# Binder designs for an Amphimedon queenslandica beta helix protein

The target was the right handed beta helix domain-containing protein from Amphimedon queenslandica.

Target sequence: MAELIKLDNAKGLFISGYNNFSHNFGSIFGITNTIIHLNGQLNIIGNNGYMGTGFKVQGLSYFLLSNGLNATFINNTALTIGSAIYAIADDDFENCMFQINAQNITNIKVKLINNTASEV

Starting minibinder: MNLELEVRSDGEVIIRGDDGDELRANINDDNLVDKRKRIPVSSSSSTLRPVEVEIERTPDGRLRLHIYLVEARR

Backbone model:
């Protein structure tokens, strides 16, 4: 399965503004050893993939959440696991961690709703 | 899987699962102790693992939220 966007050891992935990833096939983001900066509106809706349909995250990676973020992962389907987010599970605590700057917090929301992993 | 993370303007951090389980912490608590909770995520899908959630404060004042996909026995 191909990723739409693939980063390895980048200085950072910065997603800001309004971003809507809908009805894609495959993983949207394949991220290795890279900090993922989320800001603004991020919608990942109705995508289908093998694993990690929204984000497939490996290594020393985490999500850094900015004030005002609204991130929504709805109705994504994976053939195996990780219908919205898949982290490599080899004793790998940091792969799905969210970090928040504690200064100037206004409103941060992350919602994962009706995301399904299916095995056929 | 239904999982919600909310951070409110008063500094309250809330992580909710489907069955009413939640973890709450306030970022303004200078003595925040590591909080760890398994939040069962029940859904009609094949997403079968509990989500373990842990909250800690880093030395630079950032709040770190650990969200893990774990086997049920851990």
């Amino acid at each position: 399965m191909a990723e739409l966007i693939k980063l390895d050891n980048a200085k950072g992935l910065f997603i800001s503004g309004y971003n809507n990833f809908s009805h894609n096939f495959g993983s949207i983001f394949g991220i290795t050893n890279t900090i993922i900066h989320l800001n603004g509106q991020l919608n990942i809706i109705g995508n289908n993939g093998y694993m990690g349909t929204g984000f497939k995250v490996q290594g020393l990676s985490y999500f850094l959440l900015s004030n005002g973020l609204n991130a929504t992962f709805i109705n994504n389907t994976a053939l195996t696991i990780g219908s919205a987010i898949y982290a490599i599970a080899d004793d790998d605590f940091e792969n799905c961690m969210f970090q928040i700057n504690a200064q100037n917090i206004t409103n941060i929301k992350v919602k994962l709703i009706n995301n399904t992993a299916s095995e056929v | 899987m239904n999982l919600e993370l909310e951070v409110r303007s008063d500094g309250e951090v809330i992580i909710r699962g489907d069955d009413g389980d939640e973890l709450r912490a306030n970022i303004n608590d200078d003595n925040l102790v590591d909080k760890r909770k398994r939040i069962p995520v029940s859904s009609s899908s094949s997403t079968l693992r509990p989500v373990e959630v842990e909250i800690e404060r880093t030395p630079d004042g950032r709040l770190r939220l650990h969200i893990y996909l774990v086997e049920a026995r851990r």

All structures and binding effects described here were computed, not measured in a laboratory.

## Design 1

Evaluation of the binder mutations Arg62Gln, Arg64Glu and Leu65Ile placed their predicted binding below the parent sequence. In strand 6, both arginines had contacted target Gln99, while Leu65 had paired backbones with target Phe98. The variant had no reliable placement, leaving the responsible mutation unclear.

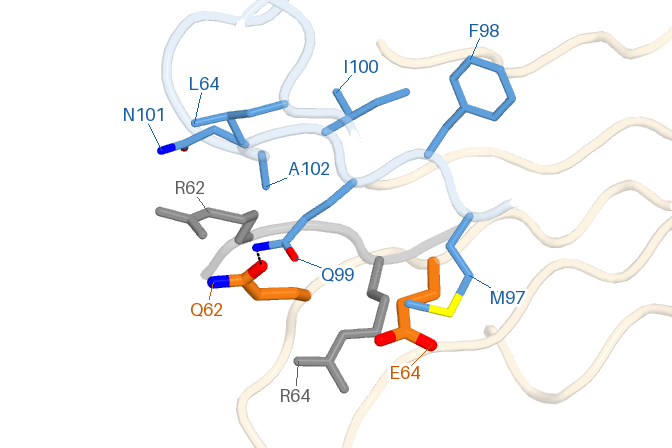
Arg62Gln and Arg64Glu near target Gln99, with old side chains gray, new ones orange and target residues blue. Throughout, dashed lines are the polar contacts of just the one model drawn; some don't hold up in repeat predictions, and the text doesn't count them.

## Design 2

Predicted affinity for the His66Ile, Ile67Phe and Arg74Leu variant went up, making it the parent sequence. In strand 6, Ile66 met target Asn95 and Met97, where histidine had made no lasting contact. Position 67 exchanged packing against target Phe98 for a backbone hydrogen bond to target Cys96, while position 74 stayed free. Added nonpolar contact and longer strand pairing may both have helped.

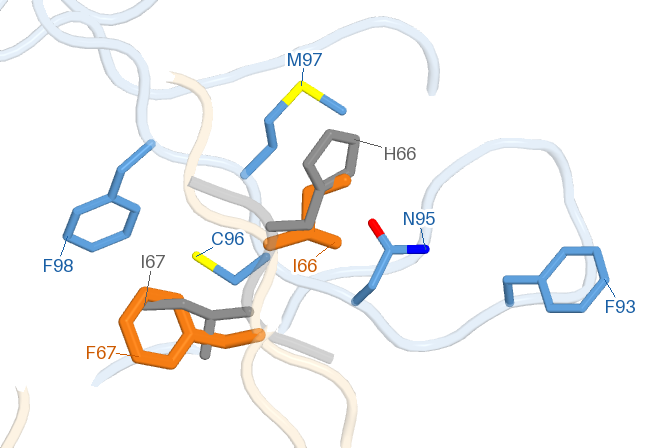
His66Ile and Ile67Phe beside target Asn95, Cys96, Met97 and Phe98.

## Design 3

When Glu4Asp, Leu63Glu, Leu65Gln and Ile66Val were modeled, the complex was greatly destabilized and no dependable arrangement emerged. The strand 6 leucines had covered target Ile100 and Phe98, so polar replacements plausibly suited that greasy surface poorly. The other mutations shortened side chains that had reached target Lys111, Asn95 and Met97.

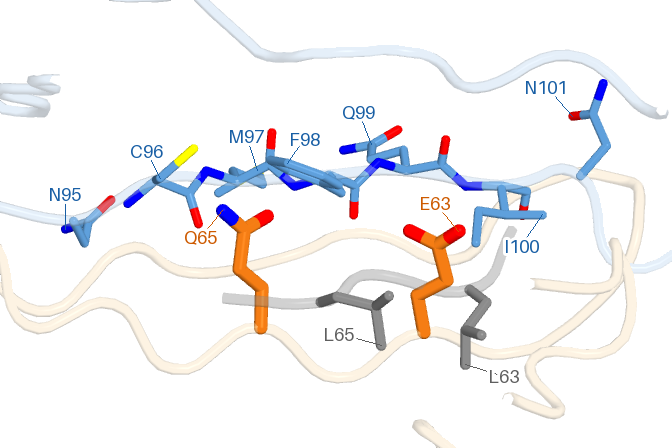
Leu65Gln and Leu63Glu near target Phe98 and Ile100, superimposed on the parent's pose.

## Design 4

Against the target, Ile27Val, Ser43Glu, Glu54Ala and Arg62Gln made for a better predicted binder, and all were carried forward. Gln62 hydrogen-bonded to the backbone of target Asn101 and Ala102, replacing arginine's bonds to target Tyr62, Gln99 and Asn101. In the loops, Val27 kept target Ile105 but lost Ala102, and Glu43 reached target Val120. Position 54 remained outside the interface. No single mutation could be credited.

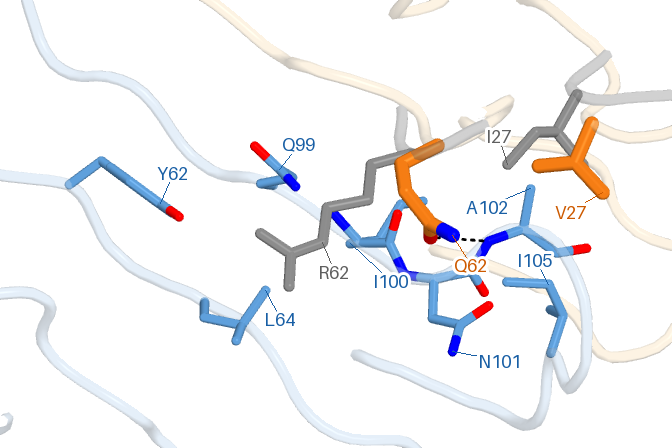
Arg62Gln and Ile27Val near target Gln99, Asn101, Ala102 and Ile105.

## Design 5

As a result of Asn2His, Val7Phe and Arg64Phe, predicted affinity decreased sharply, and the binding geometry became uncertain. In strand 1, Asn2 had hydrogen-bonded to target Asn114, and Val7 had nestled among target Ile100, Ile105 and Ile108, perhaps too tightly to admit a ring. Arg64 had rested against target Met97.

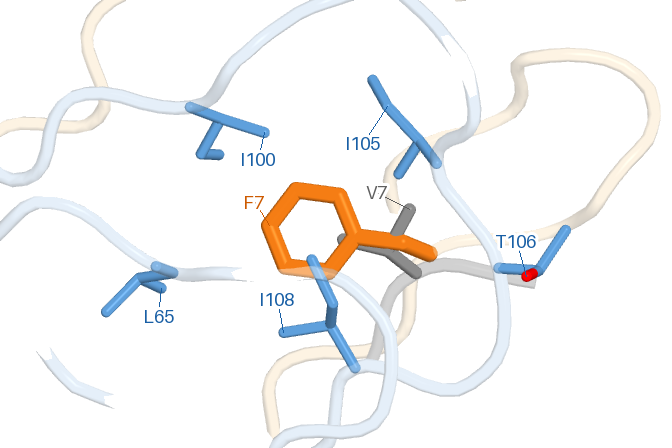
Val7Phe among target Ile100, Ile105 and Ile108.

## Design 6

Had Glu43Tyr, Arg64Ala and Glu71Arg gone ahead, the parent sequence would have remained by far the better predicted binder. Tyr43 lost the loop's contact with target Val120, and Ala64, probably too short, lost target Met97. Position 71 made no persistent contact with either charge.

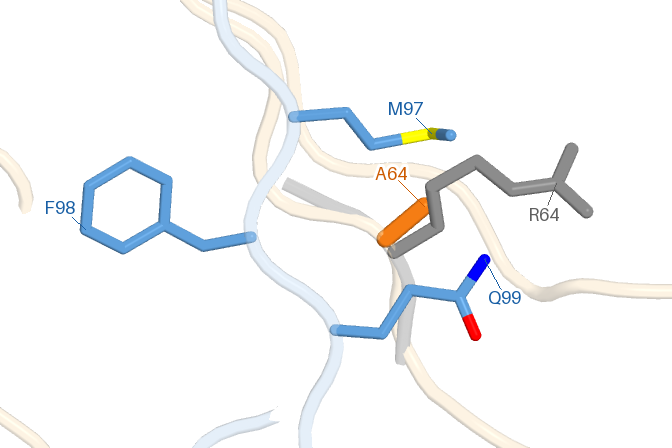
Arg64Ala opposite target Met97, Phe98 and Gln99.

## Design 7

Evaluation of Leu65Trp, Tyr68Arg and Arg73Phe put predicted binding below the parent sequence. The binder shifted, and Trp65 lost leucine's backbone bond to target Phe98 and only grazed Ile100, suggesting excess bulk. Binder Phe67 also lost its backbone bond. Position 68 moved from target Asn95 to Phe93, and position 73, in strand 7, left target Ile81.

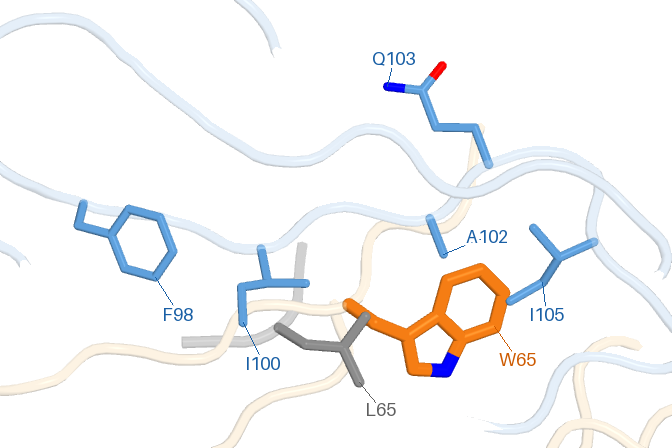
Leu65Trp near target Phe98 and Ile100.

## Design 8

Predicted affinity for the Arg64Lys, Leu65Ile, Tyr68Lys and Arg73Ala variant went down steeply. The three strand 6 replacements kept their predecessors' contacts. Ala73 lost target Ile81, and binder Val7 lost target Ile105, but these modest changes did not explain so large a drop.

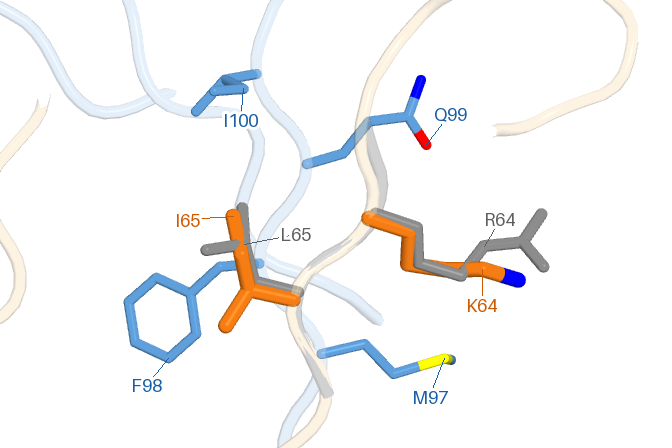
Leu65Ile and Arg64Lys beside target Met97, Phe98 and Ile100.

## Design 9

When Val27Ile and Val70Asp were modeled, complex stability was essentially unaffected, and the parent sequence was retained. The longer Ile27 regained target Ala102 alongside Ile105, while Asp70, in a previously uninvolved loop position, brushed target Glu94. Either branched hydrophobic residue seemed acceptable at position 27.

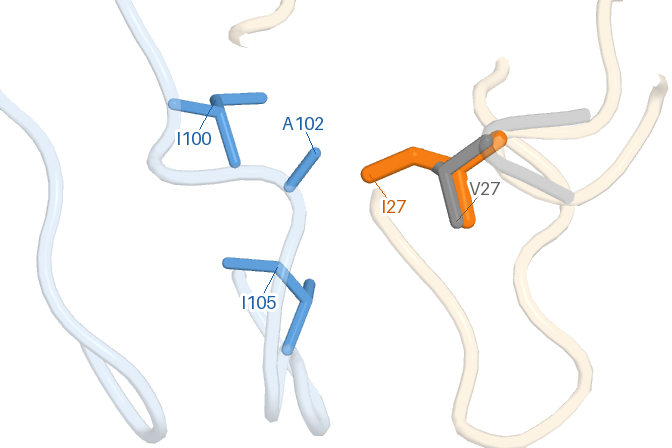
Val27Ile beside target Ala102 and Ile105.

## Design 10

Against the target, Leu65Ile and Leu69Gly made for a better predicted binder, which became the parent sequence. Ile65 kept its backbone bond to target Phe98, though its side chain now met only Ile100. Gly69 hardly touched the target, yet in strand 7, Ala72 gained a backbone bond to target Ala87 and Glu71 met target Tyr86. Glycine's flexibility may have let the loop turn and seat that strand, although neither mutation was tested alone.

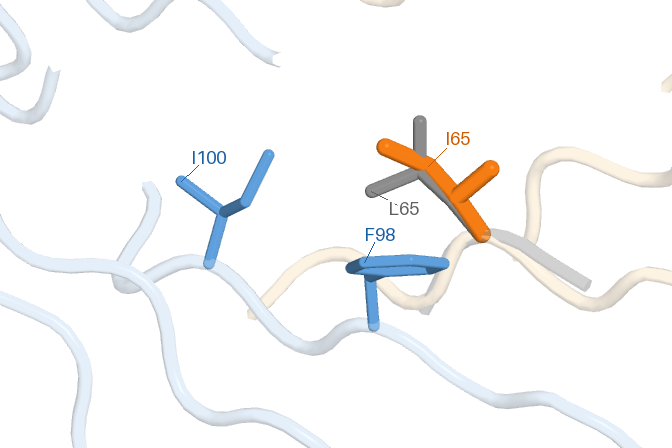
Leu65Ile beside target Phe98 and Ile100.

## Design 11

As a result of Thr47Arg, Arg57Leu, Val70Arg and Ala72Val, predicted affinity increased, and all four were kept. Arg70 formed a new backbone bond to target Ala89, as did binder Gly61 to target Ala102. Val72, a good strand former, retained target Ala87 and Asn95 but lost Cys96. Positions 47 and 57 stayed peripheral. More extensive backbone pairing plausibly outweighed some lost packing, including Ile65's against target Ile100.

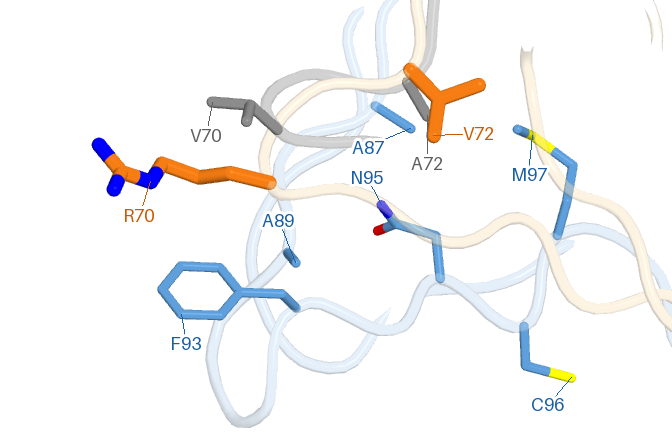
Ala72Val and Val70Arg near target Ala87, Ala89 and Asn95.

## Design 12

Had Val7Glu, Arg64Glu, Arg70Leu and Val72Leu been adopted, the parent sequence would have been much the stronger predicted binder. No trustworthy complex was obtained. Glu7 would have brought a charge against target Ile105 and Ile108, a likely penalty. The other mutations altered residues bonded to target Gln99, Ala89 and Ala87.

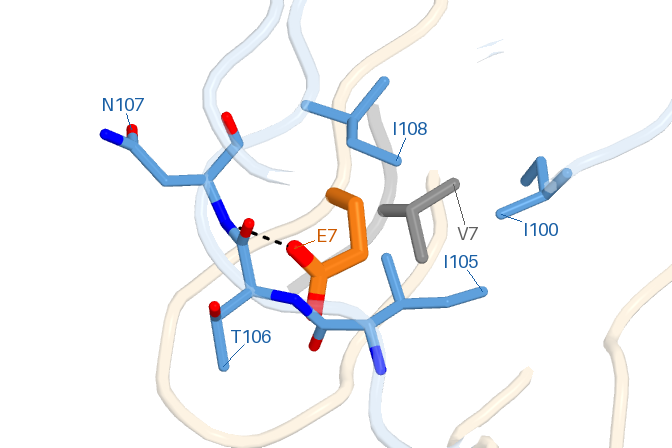
Val7Glu near target Ile105 and Ile108.

## Design 13

Evaluation of Glu4Arg, Glu43Ala, Leu57Glu and Leu74Phe placed predicted binding far below the parent sequence, without a well-defined pose. Arg4 put a positive charge where glutamate had lain against target Lys111. Ala43 removed possible repulsion from target Glu119, but also the side chain that had bonded to target Ser83. Leu74 had paired with target Ala84 and Ile85, whereas Leu57 had been marginal.

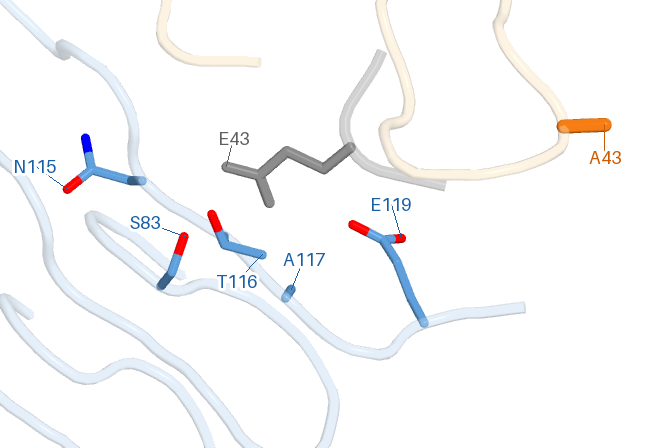
Glu43Ala near target Ser83, Ala117 and Glu119, overlaid on the parent's pose.

## Design 14

Predicted affinity for the Ser9Asn, Arg49Tyr, Leu57Ile and Tyr68Glu variant fell heavily, and its placement was unresolved. Only Tyr68 had made substantial contact, against target Glu94, so a glutamate there may have been repelled. Loop residue Ser9 had merely skimmed target Ile105 through Asn107.

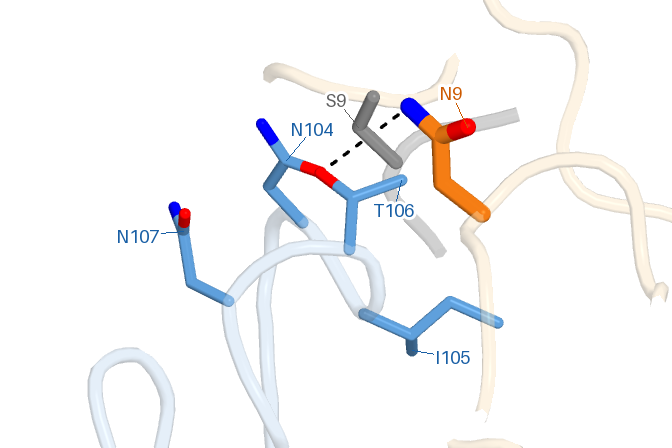
Ser9Asn near target Ile105, Thr106 and Asn107.

## Design 15

When Arg64Gln, Glu71Lys and Arg73Ala were modeled, the complex was about as stable as before, so the parent sequence stayed. Gln64 preserved the hydrogen bond to target Gln99. Lys71 lost its hydrogen bond to target Tyr86 but still leaned against it, and Ala73 still reached target Ile81 and Tyr86. These particular charges appeared dispensable in combination.

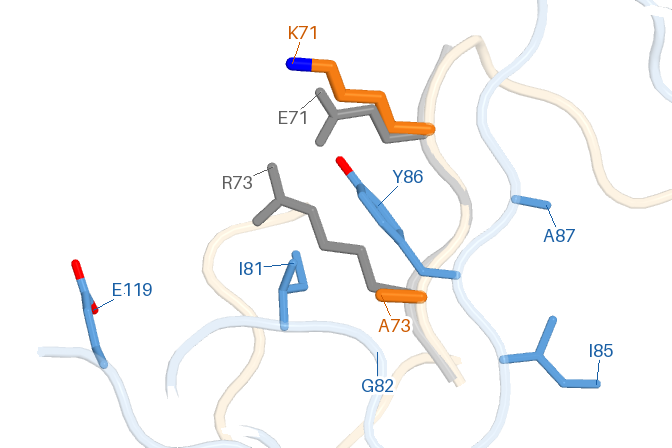
Arg73Ala and Glu71Lys near target Ile81 and Tyr86.

## Design 16

Against the target, Glu6Ala, Ser44Trp and Gln62Val made for a much worse predicted binder. Ala6 lost strand 1's contact with target Lys109, and Trp44 lost the loop's contact with target Glu119. Val62 still touched target Gln99 but could not supply glutamine's side-chain hydrogen bond. Each loss may have contributed.

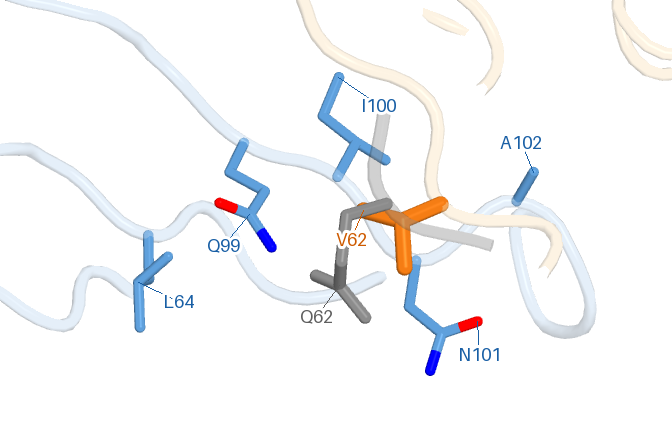
Gln62Val beside target Gln99 and Asn101.

## Design 17

As a result of Glu4Arg, Arg8His, Arg49Asn and Ile66Phe, predicted affinity decreased greatly, with no credible docking arrangement. Arg4 again risked repelling target Lys111, and Phe66 added bulk where isoleucine had met target Glu94. Arg8 and Arg49 had made little or no contact.

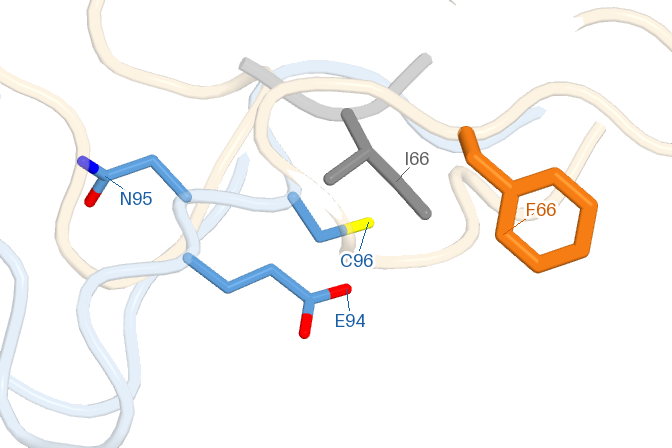
Ile66Phe near target Glu94 and Asn95, superimposed on the parent's pose.

## Design 18

Had Leu3Val, Val7Asn, Arg49Tyr and Phe67Leu gone ahead, the parent sequence would have far outperformed them in predicted binding. The variant could not be placed with certainty. Leu3 and Phe67 had covered target Leu112 and Phe98, so smaller replacements may have left gaps, while polar Asn7 probably suited target Ile105 and Ile108 poorly.

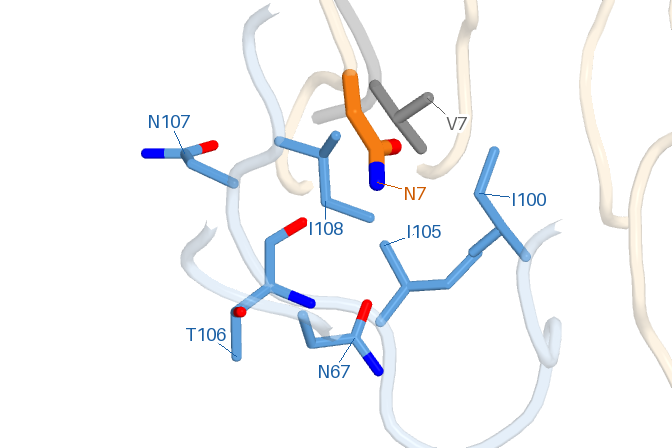
Val7Asn near target Ile105 and Ile108, laid over the parent's pose.

## Design 19

Evaluation of Gln62Thr and Ile65Glu put predicted binding well below the parent sequence, by a large margin. Thr62 lost the hydrogen bond to target Gln99. Glu65 lost both backbone pairing and packing with target Phe98, and binder Leu5 and Phe67 also came away from that ring. The charge probably disrupted a shared hydrophobic cluster.

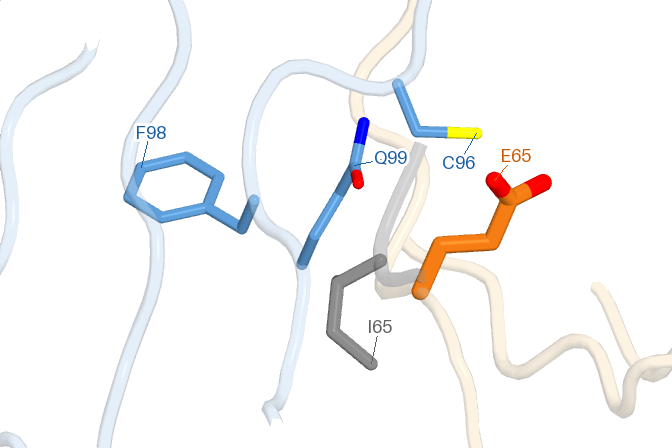
Ile65Glu beside target Phe98.

## What the predictions favor

Design 11 was the best overall, with a confidently modeled interface and far better predicted binding than the starting design.

Final sequence: MNLELEVRSDGEVIIRGDDGDELRANVNDDNLVDKRKRIPVSESSSRLRPVEVAIELTPDGQLRIIFYGREVRL

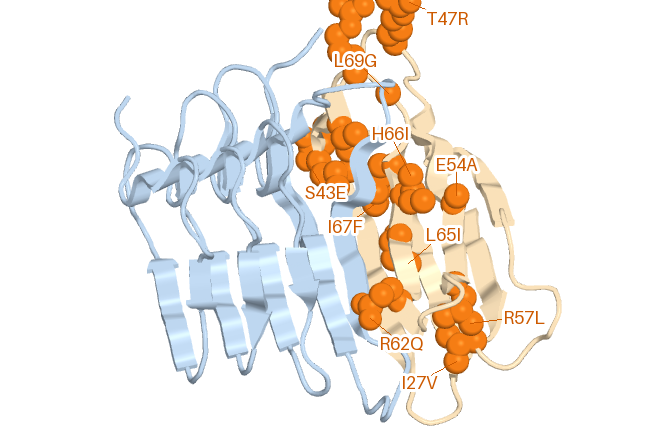
The final complex, with the target pale blue, the binder pale orange and side chains that differ from the start as orange spheres.

The predictions favored backbone pairing along three target segments: binder strand 1 with target Ile108 through Asn115, strand 6 and the following glycine with target Phe93 through Ala102, and Arg70 through Leu74 with target Ala84 through Ala89. Flexible Gly69 accompanied the seating of that last segment.

Hydrophobic side chains were favored at binder positions 3, 5, 7, 27, 63, 65 and 67, covering target Phe98, Ile100, Ile105, Ile108, Val110 and Leu112. Valine suited position 7, leucine position 63, and isoleucine or leucine position 65. Around them, the models favored glutamates at binder positions 4 and 6 beside target Lys111 and Lys109, and long hydrogen-bond donors at 62 and 64 facing target Gln99.

Because mutations were always combined, the cautions remained inferences. The predictions argued against polar or charged residues at binder positions 7, 63 and 65, bulky rings at 7 and 65, short side chains at 62, and like charges facing target Lys111 or Glu94.